# Side-chain swaps in a nanobody against bacterial DNA topoisomerase I

The target is a portion of bacterial DNA topoisomerase I, an enzyme that relaxes supercoiled DNA. The site spans strands and adjoining loops, where arginines and lysines lie among aromatic and small nonpolar residues.

Target sequence: MSCPECKEGYLTERRSGRGKIFFGCNRYPDCKFAAWDRPLAEPCPTCASPYLLQKFSKRDGPYVACPNKECDYRREITEQPGGPGGSPEASSAA

Starting nanobody: QVQLQESGGGLVQAGGSLRLSCAKSGRTDGLVAMGWFRQAPGKEREFVAAIFVDDGETNYADSVKGRFTILRDKGMNTAYLQMNSLEPEDTAVYYCAAAYISEYYNGIIEFWGQGTQVTVSS

In silico complex, binder last:
Amino acid sequence: MSCPECKEGYLTERRSGRGKIFFGCNRYPDCKFAAWDRPLAEPCPTCASPYLLQKFSKRDGPYVACPNKECDYRREITEQPGGPGGSPEASSAA
Amino acid sequence: QVQLQESGGGLVQAGGSLRLSCAKSGRTDGLVAMGWFRQAPGKEREFVAAIFVDDGETNYADSVKGRFTILRDKGMNTAYLQMNSLEPEDTAVYYCAAAYISEYYNGIIEFWGQGTQVTVSS
């Protein structure tokens, strides 16, 4: 994933001093973006945030939330049941 | 509380070597890297070297590549900077830094020592 802060670097997984995983920009120290939660390249539909965070709750499992503390946007991560769509019938007319 | 203490600075002739040491106290939760920055008189503080605590990966400023080596101890509390082939342009106050993931925003916060003077005479 491209770094959401500088847009020139990419995010790498690393472990902090107690072994907890975090996501940091490869351009450190030129870019100091780092997050405990996995960033998603998906803009928040409620506010101007260019990215969302994948989070986990013991009660509800994985979900997506906005990193903006003034924004309450949240989306449960549920795959669409009902089988795979995905046959591309879209032979786009060529 | 995170505190950093540098040592090993001094006066050395061009072409010589010095080794700086940095002792860190305080928490290790959220520690990402230890590193060195320097500030020459009249100039902005500049990056010198960093070493990541998880795998020991290093990063260097172009001006010091091949001459300086950053090292750390096993315990994540001590970093070293081996400086070889010193030039007068390396004269600066050298600061140890410890980089942590911020609890307040998605980013890195750095804690700094008081610095140690390195002077390279021609």

Numbering is sequential along each chain and follows no antibody scheme. All structures and outcomes here are computed, and no experiment supports these judgments of the interface.

At the start, the binder's CDR1 loop meets target G17, R18 and F22, CDR2 faces target R14, and CDR3 runs along target K32 to W36. Each trial is compared with the reference, the best design so far, which is initially the starting nanobody.

## Trial 1: Y104E and G107E

In CDR3, the backbone of Y104 hydrogen-bonds to target K69, and G107 pairs with the backbone of target A34. What happens if both become glutamate?

Prediction: The pair ranks lower and is dropped. The binder cannot be placed reliably, so its new contacts are unknown. Glutamate may crowd the close backbone approach at 107, but the two swaps cannot be judged separately.

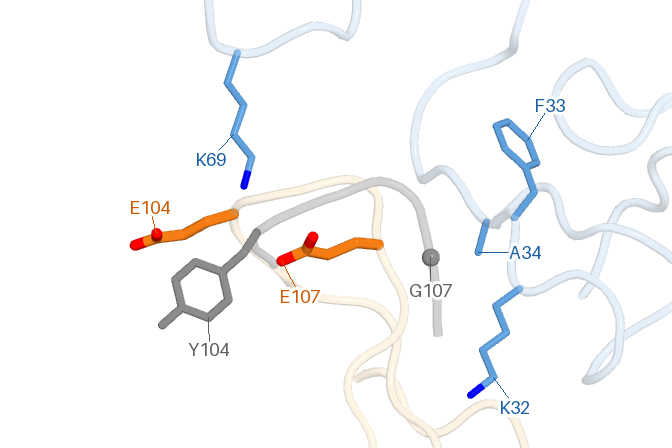
G107E and Y104E near target K32, F33, A34 and K69, with old side chains gray, new ones orange and target residues blue. Throughout, dashed lines are the polar contacts of just the one model drawn; the text goes by what most predictions agree on, which may be fewer bonds.

## Trial 2: G30Y

G30 in CDR1 only grazes target S16 and W36. How does a tyrosine fare here?

Prediction: G30Y scores below the reference and is set aside. No dependable pose emerges. The loop may need glycine's flexibility or lack room for a ring.

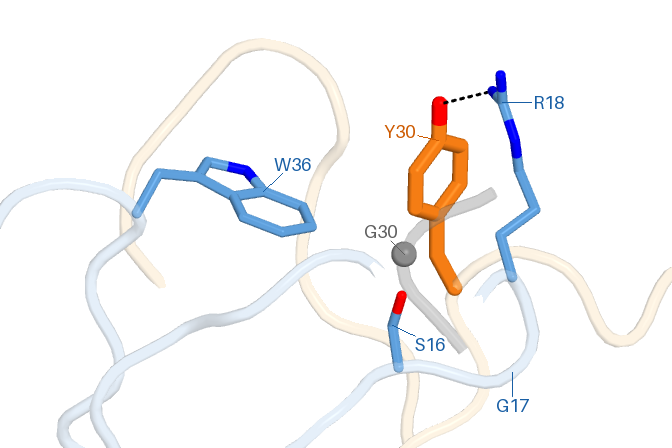
G30Y with target S16, G17, R18 and W36.

## Trial 3: D54V and N106Q

D54 in CDR2 lies against target R14 and R15, forming a salt bridge with the first and a hydrogen bond to the backbone of the second. N106 in CDR3 contacts target F33 and A35 and hydrogen-bonds to Y51. What do valine at 54 and glutamine at 106 bring?

Prediction: Together they are computed to be favorable, and this design becomes the reference. V54 gives up the polar bonds and rests against target R15 and S16. Q106 keeps the asparagine's contacts and, being one carbon longer, also reaches target L53. Added nonpolar contact may explain the gain, though neither swap can take sole credit.

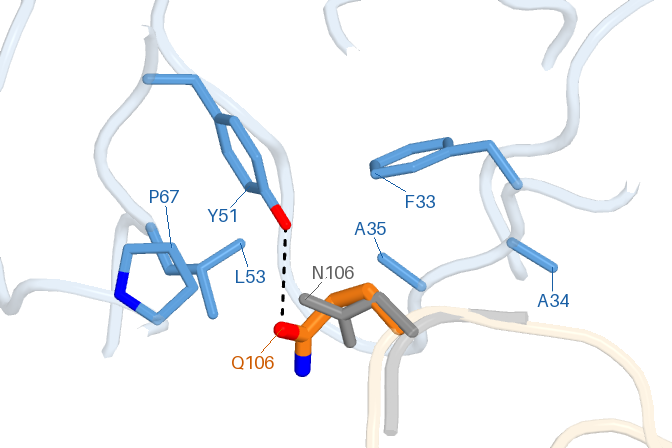
N106Q among target F33, A34, A35, Y51, L53 and P67.

## Trial 4: V54D and Y104F

Binder V54 touches target R15 and S16, while the Y104 backbone bonds to target K69. What if aspartate returns to 54 and the tyrosine loses its hydroxyl?

Prediction: The variant ranks lower, so the reference stands. D54 recovers its salt bridge to target R14 and its bond to R15, while F104 hardly reaches K69. Either swap could be responsible, but restoring a salt bridge evidently does not guarantee a gain.

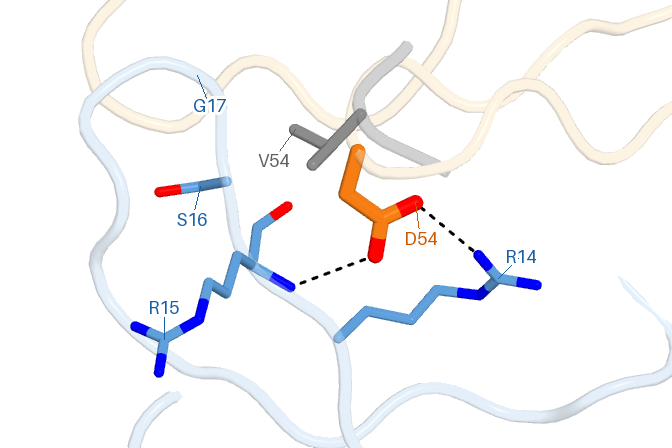
V54D beside target R14, R15, S16 and G17.

## Trial 5: I101M

I101 in CDR3 leans on the rings of target F22 and W36. How does the longer, unbranched methionine compare?

Prediction: The swap is computed to be unfavorable and is not kept. M101 retains both rings and adds target A34 and A35, and other contacts appear, including a salt bridge from binder D29 to target R18. However, binder Y104 loses its bond to target K69, and binder Q106 loses its contact with F33 and bond to Y51. In this setting, those CDR3 losses may outweigh the gains.

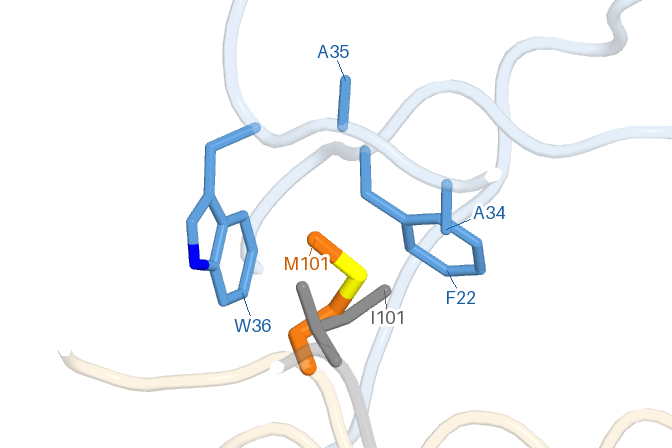
I101M with target F22, A34, A35 and W36.

## Trial 6: D29K

D29 in CDR1 rests against target R18. Does reversing its charge matter?

Prediction: D29K is predicted to be neutral, and aspartate stays. Lysine also lies against target R18, and binder framework residue F37 picks up target P29. Charge seems to matter little here, perhaps because the charged tips can turn toward water.

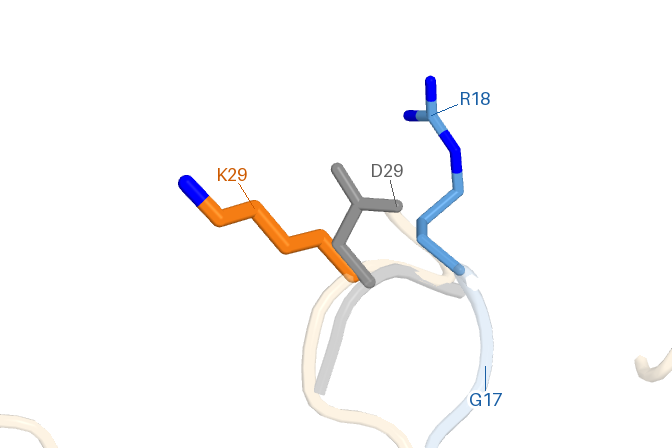
D29K beside target G17 and R18.

## Trial 7: Y104D

Binder Y104 bonds to target K69 through its backbone. What does an aspartate do near that lysine?

Prediction: Y104D scores below the reference and is discarded. D104 makes only glancing contact with target K69. Despite gains in CDR1 and the framework, binder Q106 loses its contact with target F33 and bond to Y51, and binder I108 loses its backbone bond to target K32. The short acid probably unsettles the surrounding loop.

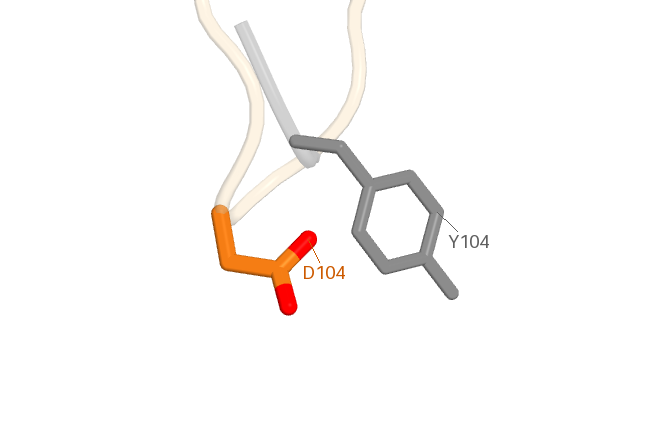
Y104D with the old binder laid onto the new pose and no target residue close enough to draw.

## Trial 8: I108K

I108 in CDR3 nestles among target Y28, K32 and A34 and pairs with the K32 backbone. What follows if it becomes lysine?

Prediction: The variant ranks far lower and is dropped. Its position on the target is uncertain. A likely cause is placing a positive charge in a partly nonpolar niche beside target K32.

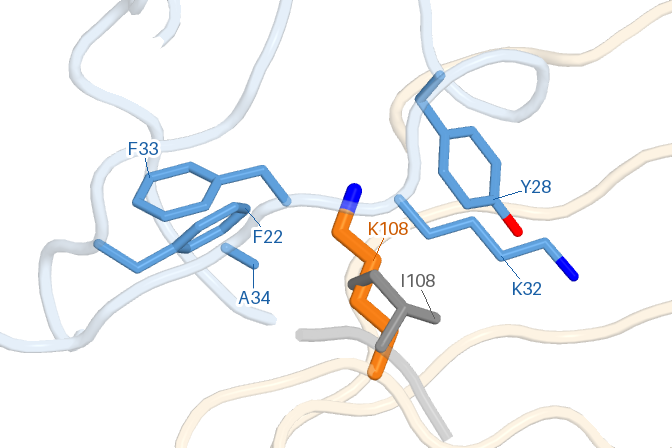
I108K with target F22, Y28, K32, F33 and A34.

## Trial 9: T28Y and I108E

Binder T28 in CDR1 now just brushes target G17 and R18, while binder I108 contacts target Y28, K32 and A34. How do tyrosine at 28 and a negative charge at 108 fare?

Prediction: The pair is predicted to be strongly deleterious and is not kept. There is no trustworthy pose to inspect. T28Y may contribute, but the result fits the idea that position 108 tolerates neither charge.

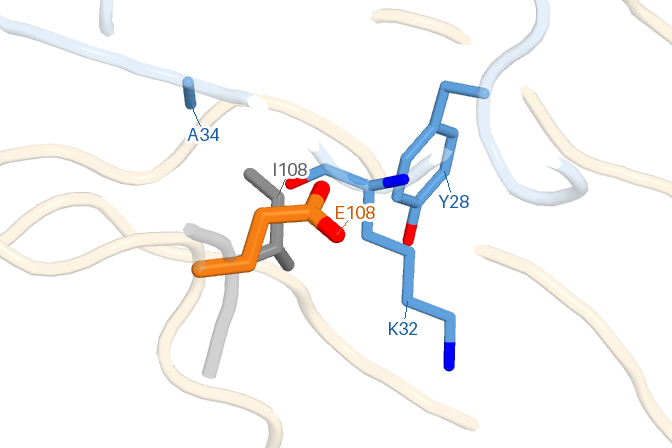
I108E beside target Y28, K32 and A34.

## Trial 10: G107P

Binder G107 shares a backbone hydrogen bond with target A34. What does a rigid proline change?

Prediction: G107P scores far below the reference, so glycine remains. The complex has no well-defined arrangement. Proline lacks an amide hydrogen and restricts backbone angles, and either property could break the pairing.

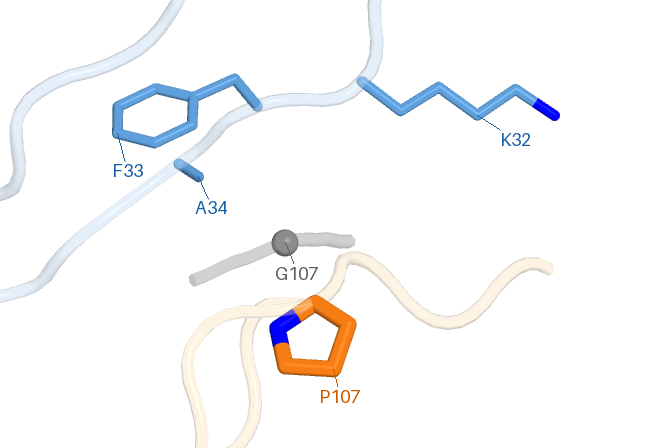
G107P alongside target K32, F33 and A34.

## Trial 11: S102F and Y104F

In CDR3, S102 skims target W36, and the Y104 backbone bonds to target K69. What comes of phenylalanine at both positions?

Prediction: The combination is computed to be highly unfavorable and is discarded. The binder finds no convincing placement. A ring at 102 may crowd the loop, but Y104F has not been tested alone and could share the blame.

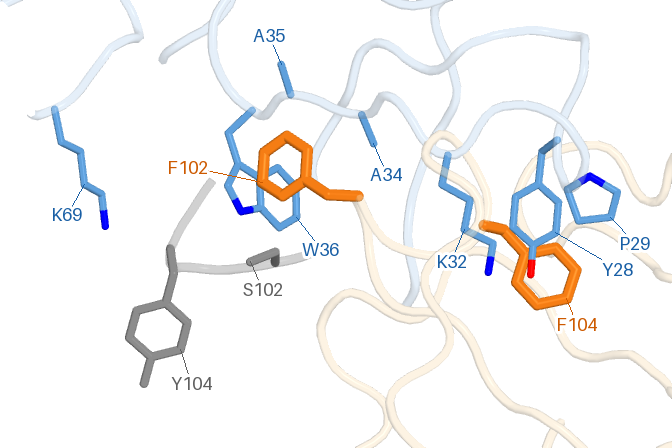
S102F and Y104F laid onto the earlier design's pose, with target Y28, P29, K32, A34, A35, W36 and K69.

## Trial 12: V54N

Binder V54 sits against target R15 and S16. How does a polar but uncharged asparagine compare?

Prediction: It ranks about level with the reference, which keeps valine. N54 touches target R15 and hydrogen-bonds to the S16 backbone. Binder V32 gains target S16, while binder A99 loses target Y28. These changes seem to balance, so position 54 need not be nonpolar.

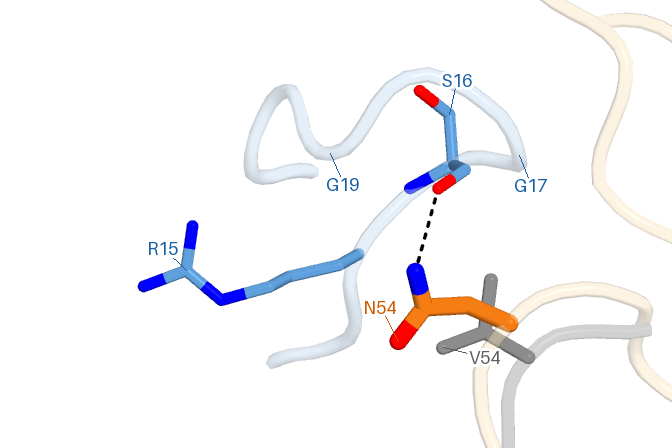
V54N near target R15, S16, G17 and G19.

## Trial 13: I108V

Binder I108 contacts target Y28, K32 and A34, with a backbone bond to K32. What happens when it is trimmed by one carbon?

Prediction: I108V ranks higher and enters the reference. Valine itself keeps only its packing against target K32, but binder A33 and A50 now meet target Y28, and binder F37 meets target P29. The smaller side chain may let this target loop settle closer to the body of the nanobody.

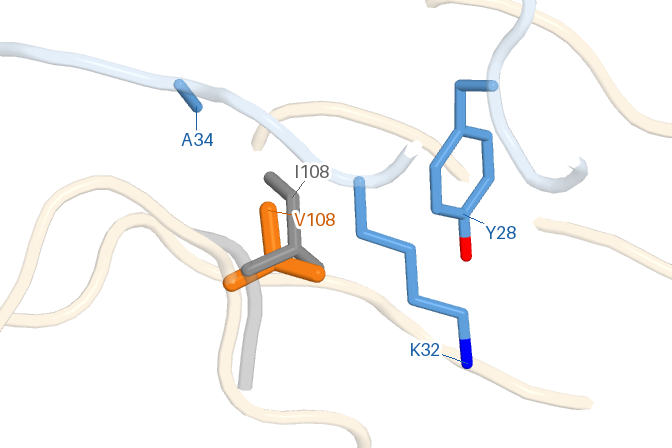
I108V with target Y28, K32 and A34.

## Trial 14: Y105L

Y105 in CDR3 has only marginal contact with target A34. Does leucine make a difference?

Prediction: The swap is predicted to be deleterious, and tyrosine stays. Leucine touches target A34 just as lightly, so the contacts do not explain the result.

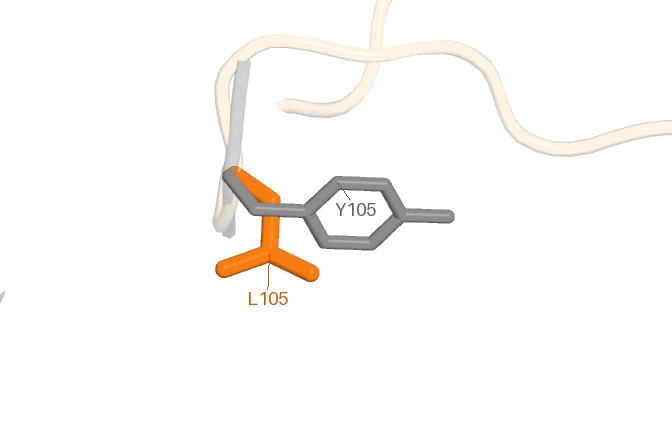
Y105L, with no target residue near enough to be shown.

## Trial 15: I101M

Binder I101 still rests on target F22 and W36, and the reference now carries V108. How does methionine fare in this setting?

Prediction: This time I101M scores above the reference and is carried forward. M101 again spans target F22, A34, A35 and W36, and binder V108 gains a backbone bond to target K32. Binder E103 loses its bond to target W36, and binder Q106 loses its bond to Y51 and contact with L53 but keeps F33.

Only I108V separates this variant from that of trial 5, so methionine's effect depends on position 108. Perhaps valine leaves CDR3 room to accommodate it.

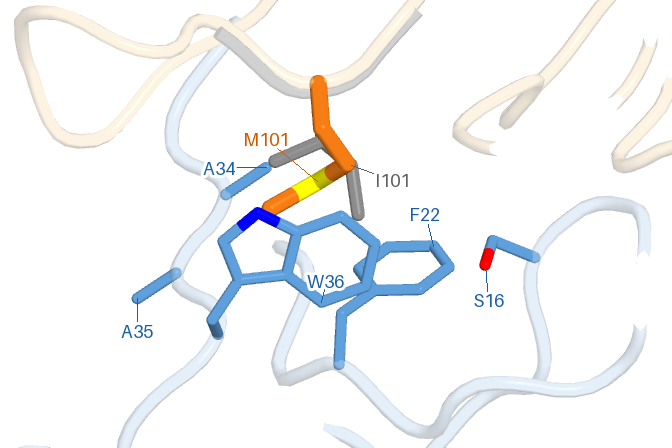
I101M among target S16, F22, A34, A35 and W36.

## Trial 16: Y104R

In the current reference, binder Y104 scarcely meets target K69. What does arginine do here?

Prediction: Y104R is predicted to be neutral and is not adopted. Arginine's contact with target K69 is equally faint, while binder Q106 regains target L53. The side chain probably points toward solvent, keeping the two charges apart.

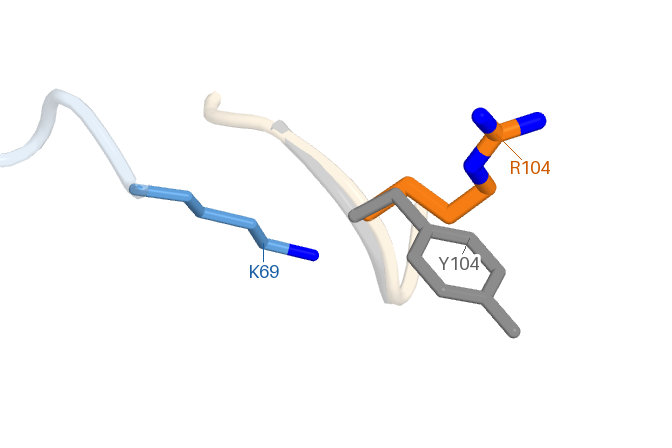
Y104R near target K69.

## Trial 17: Y104V

Binder Y104 remains at the fringe of target K69. What about a small, branched valine?

Prediction: The variant scores about the same, leaving the reference unchanged. V104 forms the backbone hydrogen bond to target K69, which suggests that neither this bond nor the ring is decisive here.

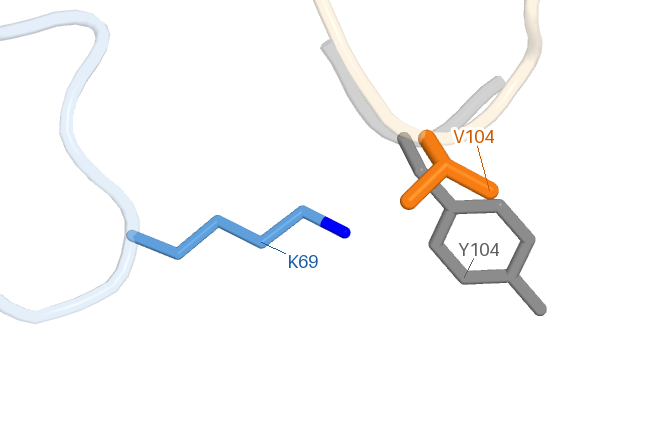
Y104V beside target K69.

## Trial 18: E110R

E110 in CDR3 hydrogen-bonds to target Y28 and lies along target K32 in a salt bridge. How does the interface respond to arginine?

Prediction: E110R ranks far lower, and glutamate is retained. R110 puts a positive charge close to target K32, and binder N59 loses its bond to the backbone of target N26. Trading attraction for repulsion probably accounts for the drop.

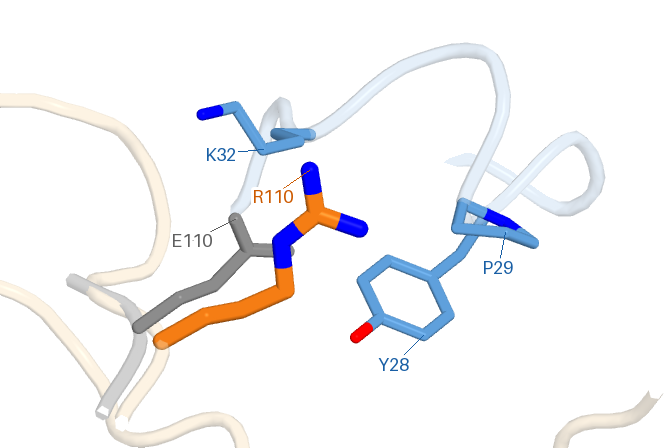
E110R with target Y28, P29 and K32.

## The design with D54V, I101M, N106Q and I108V

The best design overall is the reference from trial 15. It ranks far higher than the starting nanobody, and its interface is predicted with confidence.

Final sequence: QVQLQESGGGLVQAGGSLRLSCAKSGRTDGLVAMGWFRQAPGKEREFVAAIFVVDGETNYADSVKGRFTILRDKGMNTAYLQMNSLEPEDTAVYYCAAAYMSEYYQGVIEFWGQGTQVTVSS

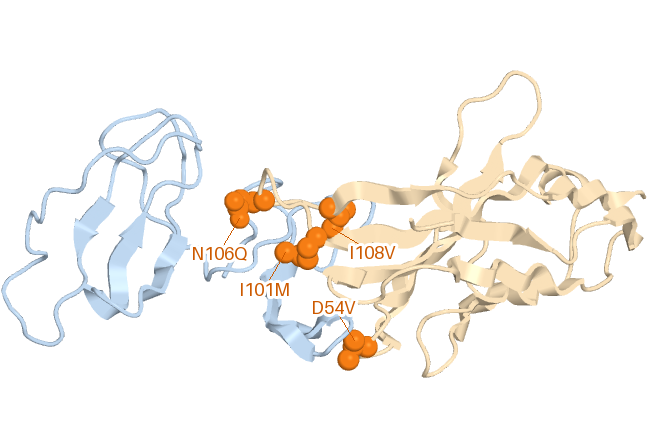
The whole final complex, with the target pale blue, the binder pale orange and the side chains changed by D54V, I101M, N106Q and I108V as orange spheres.

## What does this target want from a binder?

The predictions favor a CDR3 whose residues 106 to 108 pair with the backbone of target K32 to A34. That stretch does best with glycine at 107 and a small nonpolar valine at 108. With that valine present, methionine at 101 suits the patch between target F22 and W36. Glutamine at 106, favored jointly with V54, covers target F33, A35, Y51 and P67.

Around this core, binder A33, A50, F52 and A99 offer nonpolar surface to target Y28, as F37 and F47 do to target P29. An acid is favored at binder 110, opposite target K32. Binder D55 and E57 pair with target R14, although no swap tests them. Position 54 accepts valine or asparagine, 29 accepts either charge, and 104 accepts arginine or valine in the final setting.

The predictions argue against charge at binder 108, arginine at 110, proline at 107, aspartate at 104, tyrosine at 30 and leucine at 105. They also favor judging each swap by the whole interface, since a side chain with fewer contacts of its own can belong to a higher-ranking design.